# Fitting an antibody to the Rap1a domain protein of Jwalphavirus jwalpha

A surface that mixes oily side chains, charged groups and exposed backbone poses a chemical problem: a binder must cover the nonpolar patches while compensating the polar groups it strips of water. The Rap1a immunity protein domain-containing protein of Jwalphavirus jwalpha presents such a site across its helices and loops. The binder here is an antibody Fv. Every complex described is a computed model, and every outcome is a prediction drawn from it rather than a measurement.

Target sequence: MKTIIIALGLLFAANTLAAENTHKDAMQACIVQGEYASTLQQLRQKHSTMSLGVALEVIDGEFRGPKGQKKMLYATAEYVFSYGRWADHEDVSNAVLAYCIRGSNAGLKNQGTK

Starting design: VH: QVQLQESGPGLVKPSETLSLTCTVSGGSVSSSGVSWGWIRQPPGKGLEWIGSIYQGGVTLYNPSLKSRVTISVDTSKNQFSLKMNSMTAADTAVYYCARQDLLEDRNDPDRRIFVFAYWGQGTLVTVSS VL: QSALTQPPSVSGAPGQRVAISCTGSSAKVLAGSYVHWYQQLPRTAPKLLIYGSDNRPSGVPDRFSGSQSGTSASLVITGLQPEDEADYFCQSFVLPRLYHVFGTGTKVTVL

Modelled complex:
């Protein structure tokens, strides 16, 4: 029952929900980036030895996913390290989330004009 | 040939602090490209990651345990340690130390993958009055 | 609840094929981390069996193979042998909060 409904829903919505699913996928990716940014900033506050190099090493050894998502993790880490170590981690997270969402909306508009 | 051996008390009273040490032989606790972890297994149950320590002393902890866990390295003794506060009967488990290595990915020679490649024998810790 | 769910048990006769699934919640594995597999024989420490979804370490028989797609991973044992009777755990990394998680574990029984 549930499997059949899910499969039909995906097929039925291929064109219309492709844009909505892309926006939903982009929103979830940005939430992940914001949560990662908060985690990373908190680690910087706990450990004076926490560096961009350590953050990139963890990404390289633990992340399997697509190159674009990996590049986004790198960009988030670099962005976090542009803040002072004692900046509030929720402010850093919200800035990353907002920046990511703005970039995703611009990408969706560019995709539509092509 | 890296070997890991856990040591510490087998019996801890409720509310006390557990202190375990993992002695590293055949390699250095300061080796680059590795991390050191603690994993536990309650009798008859599954594995639970407690935490890991990376080069430079950066620690990552299981979110459910982080308020009462500390992992540290003693380079002079070639050891790393687990400290867990406020022990309860639910913390009765076999405690393993392990080393994460960066291993090659056969599908992409430019990638290295962190994986718990070496494990100690485990030590049973019982929490009982 | 664990972020990685496995069937509690699977069984097969010697020579048969068994498969063990490892399923993550989409929210916890959205980052696309690697999945690793460990074999635990009775009263022993876990042993690395498969890493990086499909890499087999030296000394692991080629009847063990792994795959990963989306939020799901699978360990397959072909030509099941009596010595394969053990507990099997998947393990991954939850990227936004930076922690390791083990699957719930699967007991393989050889009939």
């Amino acid at each position: 029952m549930k499997t059949i409904i899910i499969a039909l829903g995906l097929l039925f919505a291929a064109n219309t929900l492709a844009a909505e699913n892309t926006h939903k996928d982009a929103m979830q990716a940005c939430i992940v980036q914001g949560e990662y940014a908060s985690t990373l900033q908190q680690l910087r506050q706990k450990h004076s030895t926490m560096s961009l190099g350590v953050a990139l090493e963890v990404i390289d050894g633990e992340f399997r996913g697509p190159k674009g998502q990996k590049k986004m993790l790198y960009a988030t880490a670099e962005y976090v390290f542009s803040y002072g170590r004692w900046a509030d981690h929720e402010d850093v997270s919200n800035a990353v989330l907002a920046y990511c969402i703005r970039g995703s909306n611009a990408g969706l508009k560019n995709q539509g004009t092509k | 040939q890296v070997q890991l051996q856990e040591s510490g008390p087998g019996l801890v009273k409720p509310s006390e602090t557990l202190s375990l040490t993992c002695t590293v032989s055949g390699g250095s606790v300061s080796s680059s490209g590795v991390s050191w972890g603690w994993i536990r297994q309650p009798p008859g149950k599954g594995l639970e990651w407690i935490g890991s320590i990376y080069q430079g002393g950066v620690t990552l902890y299981n979110p459910s345990l982080k308020s009462r866990v500390t992992i540290s390295v003693d380079t002079s003794k070639n050891q790393f340690s687990l400290k867990m506060n406020s022990m309860t009967a639910a913390d009765t488990a076999v405690y393993y130390c392990a080393r994460q290595d960066l291993l090659e990915d056969r599908n992409d020679p430019d990638r290295r993958i962190f994986v718990f490649a070496y494990w100690g024998q485990g030590t049973l810790v019982t929490v009982s009055s | 609840q664990s972020a990685l769910t496995q069937p509690p048990s699977v069984s097969g006769a010697p020579g048969q094929r068994v498969a063990i699934s490892c399923t993550g919640s989409s929210a916890k594995v959205l980052a696309g981390s690697y999945v690793h597999w460990y074999q635990q024989l009775p009263r022993t420490a876990p042993k690395l069996l498969i890493y990086g979804s499909d890499n087999r370490p030296s000394g692991v028989p080629d009847r063990f193979s792994g795959s990963q797609s989306g939020t799901s991973a699978s360990l397959v044992i072909t030509g099941l042998q009596p010595e394969d009777e053990a507990d099997y755990f998947c393990q991954s990394f939850v990227l936004p909060r930076l922690y390791h998680v083990f699957g719930t574990g699967t007991k393989v029984t050889v009939l």

Antibody residues are labelled HC (heavy chain) or LC (light chain) and numbered sequentially along each chain; unlabelled residues belong to the target. Each mutant is built from and compared with the reference, the best design so far.

## 1. HC Gln100, LC Leu30 and LC Phe93

The first mutant has asparagine in place of HC Gln100, valine in place of LC Leu30 and isoleucine in place of LC Phe93. The glutamine hydrogen-bonds to Glu62, the leucine rests against Val32, and the phenylalanine covers Val58 and Glu62.

Predicted affinity falls steeply, and the starting design remains the reference. No reliable binding arrangement emerges. All three side chains shrink, so they may no longer reach their partners, but none can be blamed individually.

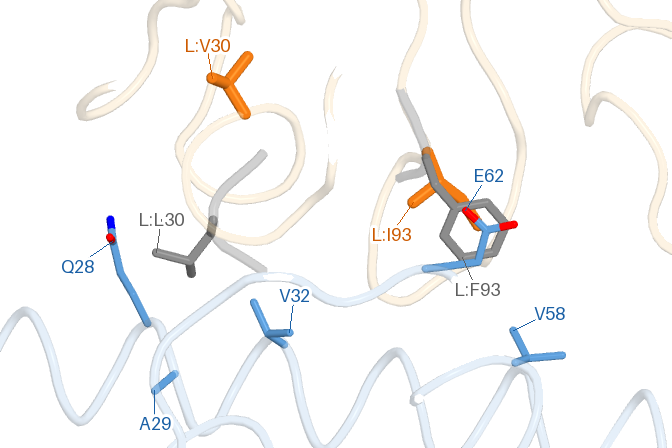
Valine in place of LC Leu30 and isoleucine in place of LC Phe93 are overlaid on the reference pose near Val32, Val58 and Glu62, with old side chains gray, new ones orange and target residues blue. Only one of the repeated predictions is pictured each time, with dashes for its possible hydrogen bonds; only those that persist from model to model count as bonds in the text.

## 2. LC Ala31

Histidine stands in place of LC Ala31, which grazes Gly65 and Gln69.

Predicted binding is essentially unchanged, and the swap is not kept. The antibody shifts, bringing LC Ser33 and LC Phe93 against Phe63. The histidine itself only brushes Gln69, probably too peripheral a contact to matter.

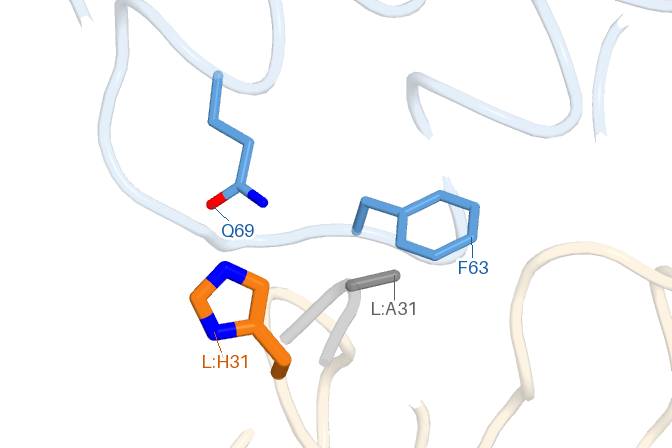
Histidine in place of LC Ala31 is shown with Phe63 and Gln69.

## 3. HC Ile113, LC Tyr34 and LC Pro96

This mutant carries leucine in place of HC Ile113, arginine in place of LC Tyr34 and glutamine in place of LC Pro96. The isoleucine skims Gly61. The tyrosine lies along Glu62, Phe63 and Arg64, bonding backbone to backbone with Glu62. The proline meets Val32 and Glu35, and its backbone hydrogen-bonds to Thr39.

The combination is predicted to be severely damaging and is dropped. Its placement is too uncertain to assign contacts. Repulsion between the new arginine and Arg64 is one possible cause, and a polar glutamine beside Val32 is another.

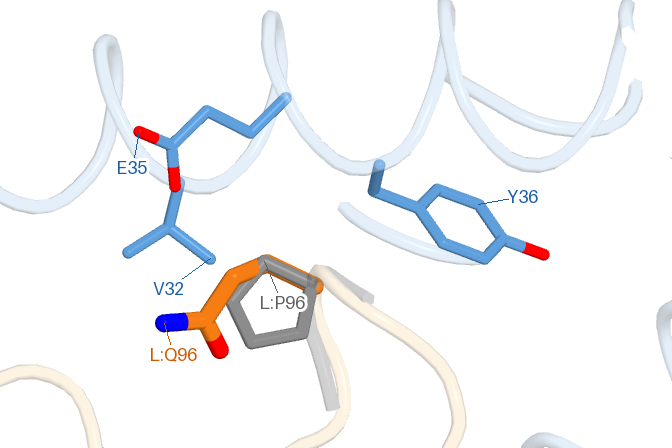
Glutamine in place of LC Pro96 is shown with Val32, Glu35 and Tyr36.

## 4. HC Arg111, LC Leu95 and LC His100

The swaps are serine in place of HC Arg111, valine in place of LC Leu95 and phenylalanine in place of LC His100. The arginine hydrogen-bonds to the Arg64 backbone while sitting near the positive Lys70. The leucine nestles against Phe63 and Leu73, and the histidine just reaches Glu62.

This mutant comes out far behind in the prediction and is discarded. It has no dependable pose. Losing a hydrogen bond, shortening a hydrophobic contact and setting a nonpolar ring beside Glu62 could each contribute.

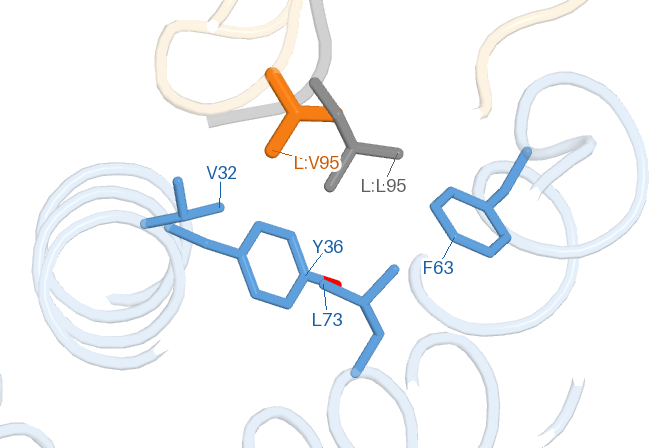
Valine in place of LC Leu95 is overlaid on the reference pose among Val32, Tyr36, Phe63 and Leu73.

## 5. LC Arg97

Threonine goes in place of LC Arg97, which makes glancing contact with Glu35 and Thr39.

Predicted binding is reduced, so arginine stays. Threonine retains only the faint contact with Thr39. Because charges attract without close packing, the loss of a positive group near Glu35 is a plausible cause.

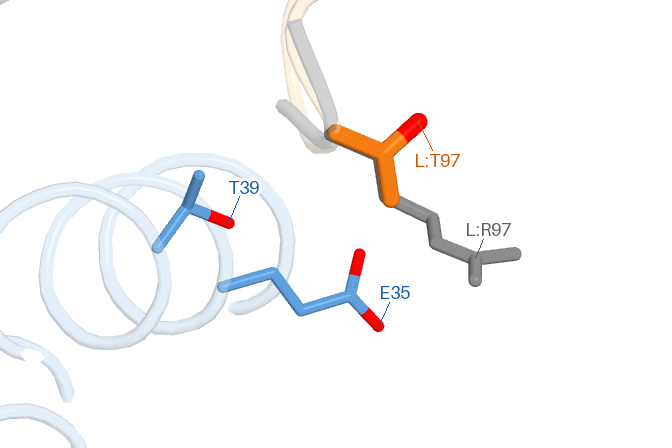
Threonine in place of LC Arg97 appears with Glu35 and Thr39.

## 6. LC Pro96

The single swap is valine in place of LC Pro96, the residue that touches Val32 and Glu35 and bonds through its backbone to Thr39.

Predicted affinity rises, and this mutant becomes the reference. Valine keeps the Thr39 bond and lies against Val32 and Tyr36. LC Leu95 takes over a Tyr36 contact from LC Leu98, and HC Val58 reaches Leu43, although backbone bonds to Gly65 and Glu62 disappear. Removing proline's rigid ring may let the loop settle better against the helix.

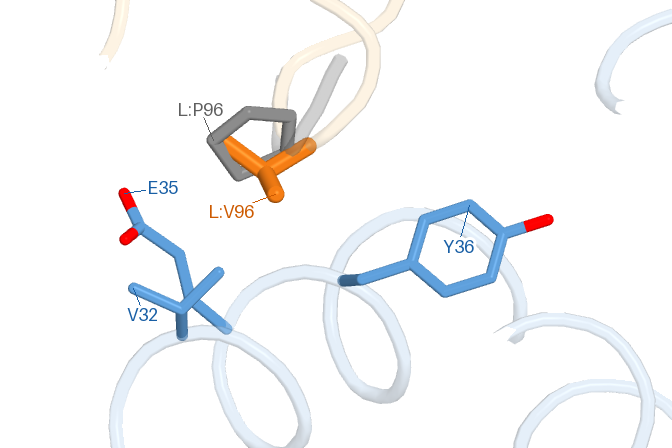
Valine in place of LC Pro96 appears with Val32, Glu35 and Tyr36.

## 7. LC Ser53, LC Leu95 and LC Val96

Here threonine is in place of LC Ser53, valine in place of LC Leu95 and proline in place of LC Val96. The serine hydrogen-bonds to Arg64, the leucine contacts Tyr36, Ile59 and Leu73, and LC Val96 engages Val32, Tyr36 and Thr39.

The mutant underperforms in silico and is set aside. Threonine preserves the Arg64 bond, LC Val95 meets Phe63 and Leu73, and proline resumes its earlier contacts. Undoing the previous swap probably explains some of the decline, and shortening the leucine may add to it.

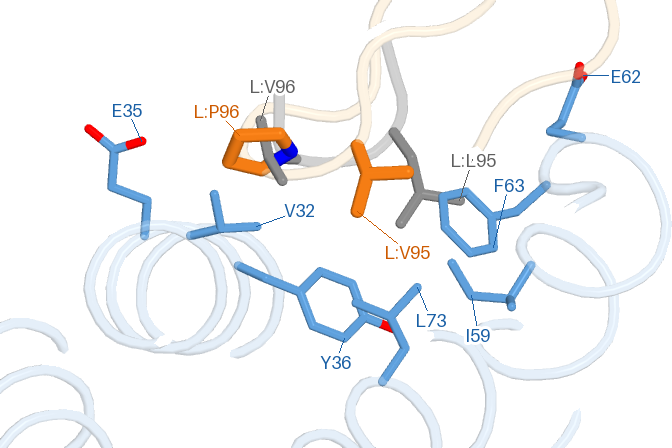
Proline in place of LC Val96 and valine in place of LC Leu95 are shown with Val32, Glu35, Tyr36, Phe63 and Leu73.

## 8. HC Ala117, LC Lys28 and LC His100

This mutant has leucine in place of HC Ala117, tyrosine in place of LC Lys28 and lysine in place of LC His100. The alanine has no lasting target contact, LC Lys28 forms a salt bridge with Glu35, and the histidine grazes Glu62.

The set is predicted to be advantageous, and all three swaps enter the reference. LC Lys100 forms a salt bridge with Glu62, which loses its bond to HC Gln100 but regains the backbone bond with LC Tyr34. LC Tyr28 trades the Glu35 bridge for packing against Val32, while HC Leu117 stays clear of the target. Charge pairing at Glu62 is an attractive explanation, but this mutant does not isolate it.

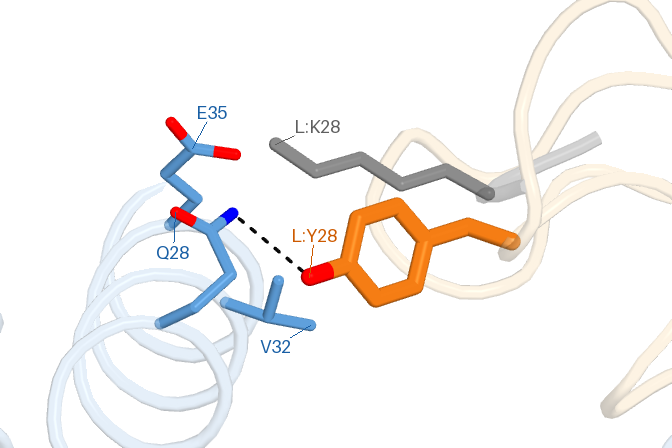
Tyrosine in place of LC Lys28 is drawn with Gln28, Val32 and Glu35.

## 9. HC Gly57, HC Leu102 and LC Phe93

The swaps put alanine in place of HC Gly57, asparagine in place of HC Leu102 and glycine in place of LC Phe93. HC Gly57 brushes His47, the leucine makes no consistent contact, and the phenylalanine covers Val58 and Glu62.

Predicted binding is greatly reduced, and the reference stands. Alanine meets Thr49, but HC Gly56 loses its bond to that residue, and LC Gly93 holds no contact at all. The gap left by the aromatic ring is the likeliest cause, consistent with mutant 1, although other swaps accompany its removal both times.

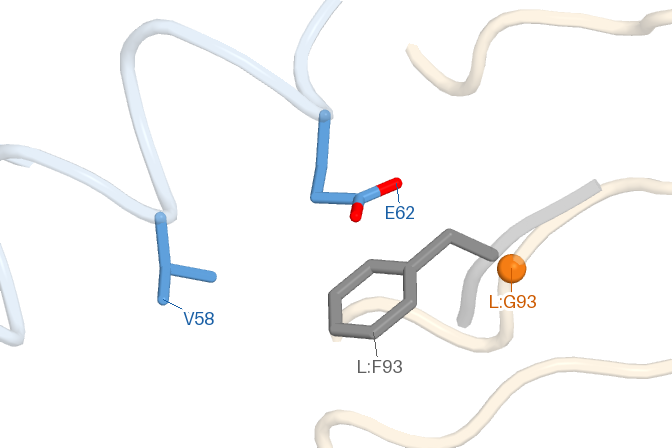
Glycine in place of LC Phe93 is drawn with Val58 and Glu62.

## 10. HC Gly56, HC Gly57 and HC Tyr61

Isoleucine goes in place of HC Gly56, threonine in place of HC Gly57 and arginine in place of HC Tyr61. The first glycine bonds through its backbone to Thr49, the second skims His47, and the tyrosine lightly touches Lys46.

The swaps are predicted to be tolerated but are not retained. Threonine now hydrogen-bonds to Thr49 and rests against it, isoleucine finds no partner, and arginine sits near the like-charged Lys46. New packing at Val54 may offset contacts lost at Leu43 and His47.

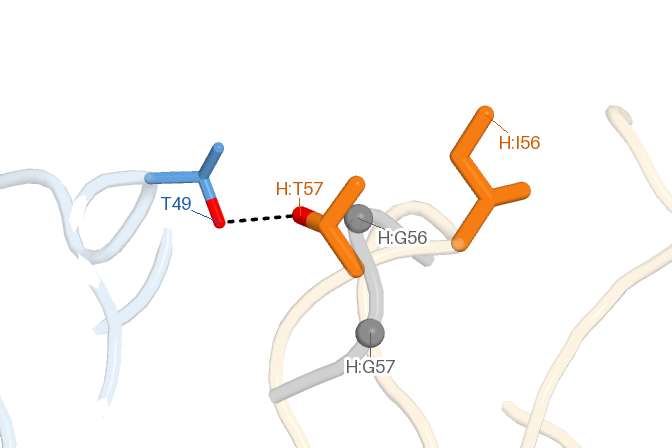
Threonine in place of HC Gly57 and isoleucine in place of HC Gly56 appear with Thr49.

## 11. HC Gly56, HC Gly57 and HC Arg111

This mutant carries arginine in place of HC Gly56, threonine in place of HC Gly57 and methionine in place of HC Arg111. The glycines face Thr49 and His47 as before, while HC Arg111 bonds to the backbone of Arg64 and Gly65, near Lys70.

Predicted affinity falls, leaving the reference as it is. HC Arg56 finds no steady partner, threonine touches Thr49 without a hydrogen bond, and methionine lies against Lys67 and Lys70. The unreplaced hydrogen bonds probably outweigh any relief from charge repulsion.

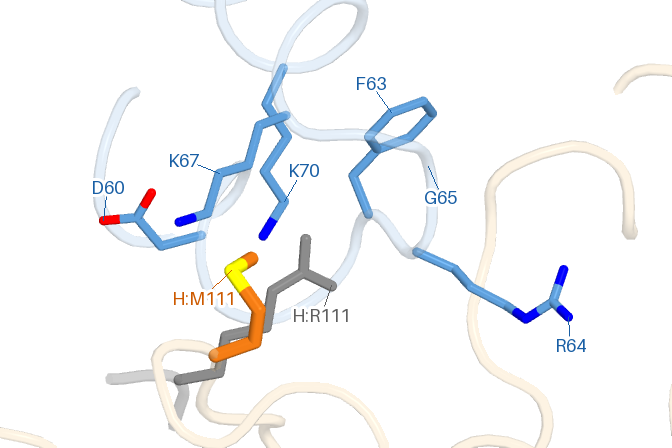
Methionine in place of HC Arg111 is shown with Arg64, Gly65, Lys67 and Lys70.

## 12. HC Leu102, LC Tyr34 and LC Val96

The swaps are serine in place of HC Leu102, histidine in place of LC Tyr34 and alanine in place of LC Val96. The leucine has no stable target contact, the tyrosine runs along Gly61 to Arg64, and the valine touches Val32, Glu35 and Tyr36 while bonding to Thr39.

The mutant outperforms the reference in silico and replaces it. Histidine preserves most of tyrosine's contacts and adds a hydrogen bond to the Phe63 backbone. Alanine keeps only the Thr39 backbone bond, HC Ser102 remains unengaged, and LC Ser53 loses its bond to Arg64. The histidine's new bond may drive the gain, though its share cannot be separated from those of the other swaps.

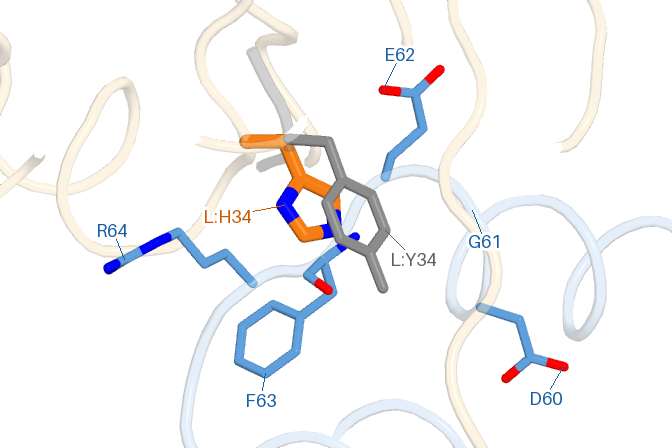
Histidine in place of LC Tyr34 is shown with the stretch from Asp60 to Arg64.

## 13. HC Tyr61, HC Arg112 and LC Ser53

Valine stands in place of HC Tyr61, threonine in place of HC Arg112 and proline in place of LC Ser53. The tyrosine grazes Lys46, the arginine skims Asp60 and Gly61, and the serine rests against Arg64.

Predicted binding is about the same, and no swap is carried forward. Each new residue makes only faint contact with the same neighbours, suggesting that these positions contribute little.

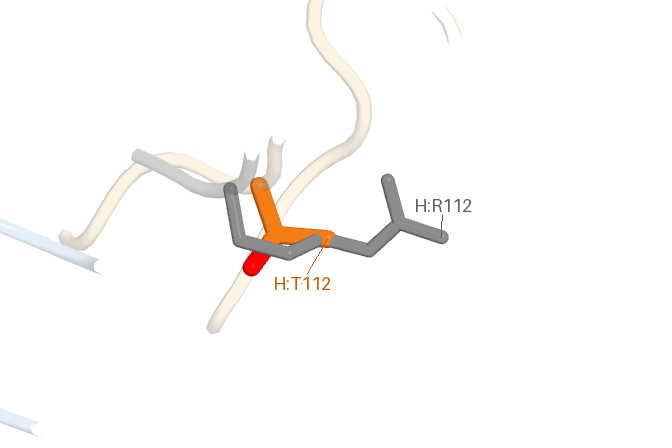
Threonine in place of HC Arg112 is shown with no target residue near enough to draw.

## 14. HC Gly57, HC Val58 and LC Gly32

This mutant has tyrosine in place of HC Gly57, phenylalanine in place of HC Val58 and threonine in place of LC Gly32. HC Gly57 brushes His47, the valine sits among Leu43, His47 and Met50, and LC Gly32 bonds backbone to backbone with Arg64.

It comes out level in the prediction and is not adopted. The tyrosine adds packing against Met50, the phenylalanine against Val54 and the threonine against Phe63. Hydrogen bonds appear at HC Gln55 and LC Gln68, but those from HC Gly56 to Thr49 and from HC Arg111 to Arg64 vanish. Gains and losses seem to cancel.

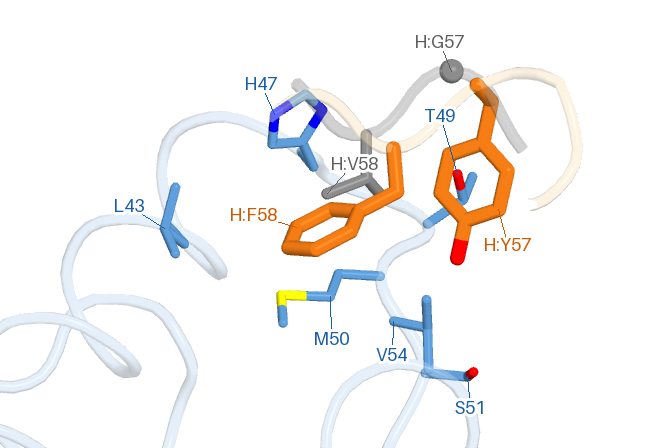
Phenylalanine in place of HC Val58 and tyrosine in place of HC Gly57 appear with Leu43, His47, Thr49, Met50 and Val54.

## The resulting design

Mutant 12 is the best overall, with a confidently modelled interface and predicted binding far better than the start's. It differs from the start by HC Ser102, HC Leu117, LC Tyr28, LC His34, LC Ala96 and LC Lys100.

Final design: VH: QVQLQESGPGLVKPSETLSLTCTVSGGSVSSSGVSWGWIRQPPGKGLEWIGSIYQGGVTLYNPSLKSRVTISVDTSKNQFSLKMNSMTAADTAVYYCARQDSLEDRNDPDRRIFVFLYWGQGTLVTVSS VL: QSALTQPPSVSGAPGQRVAISCTGSSAYVLAGSHVHWYQQLPRTAPKLLIYGSDNRPSGVPDRFSGSQSGTSASLVITGLQPEDEADYFCQSFVLARLYKVFGTGTKVTVL

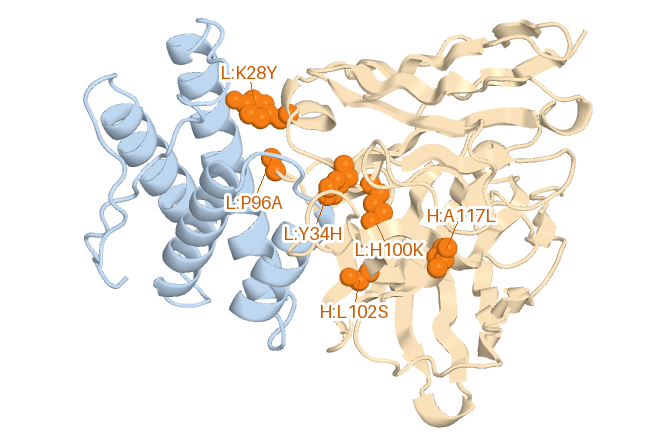
The final complex shows the target in pale blue and the binder in pale orange, with side chains that differ from the start as orange spheres.

## What this target wants

The predictions favor a binder that grips the stretch from Gly61 to Gly65, largely through its backbone. In the best design, LC His34 supplies a ring that can hydrogen-bond, HC Arg111 a long hydrogen-bond donor, and LC Lys100 a positive partner for Glu62. LC Phe93 and HC Phe114 provide aromatic cover. Most of these preferences are inferred from combined swaps, and that for HC Phe114 from contacts alone.

Along the helix from Val32 to Thr39, single swaps favor arginine over threonine at LC 97 and valine over proline at LC 96, where alanine also serves in the best design. Leucine at LC 95, against Leu73, appears preferable to valine. Near Leu43, His47 and Met50, the models suggest a hydrophobic residue at HC 58 with a nearby hydrogen bond to Thr49; extra bulk there brings no evident gain.

The predictions discourage shrinking the hydrophobic side chains at LC 93 and LC 95, giving up hydrogen bonds without replacements and, more tentatively, placing a positive charge at LC 34 beside Arg64.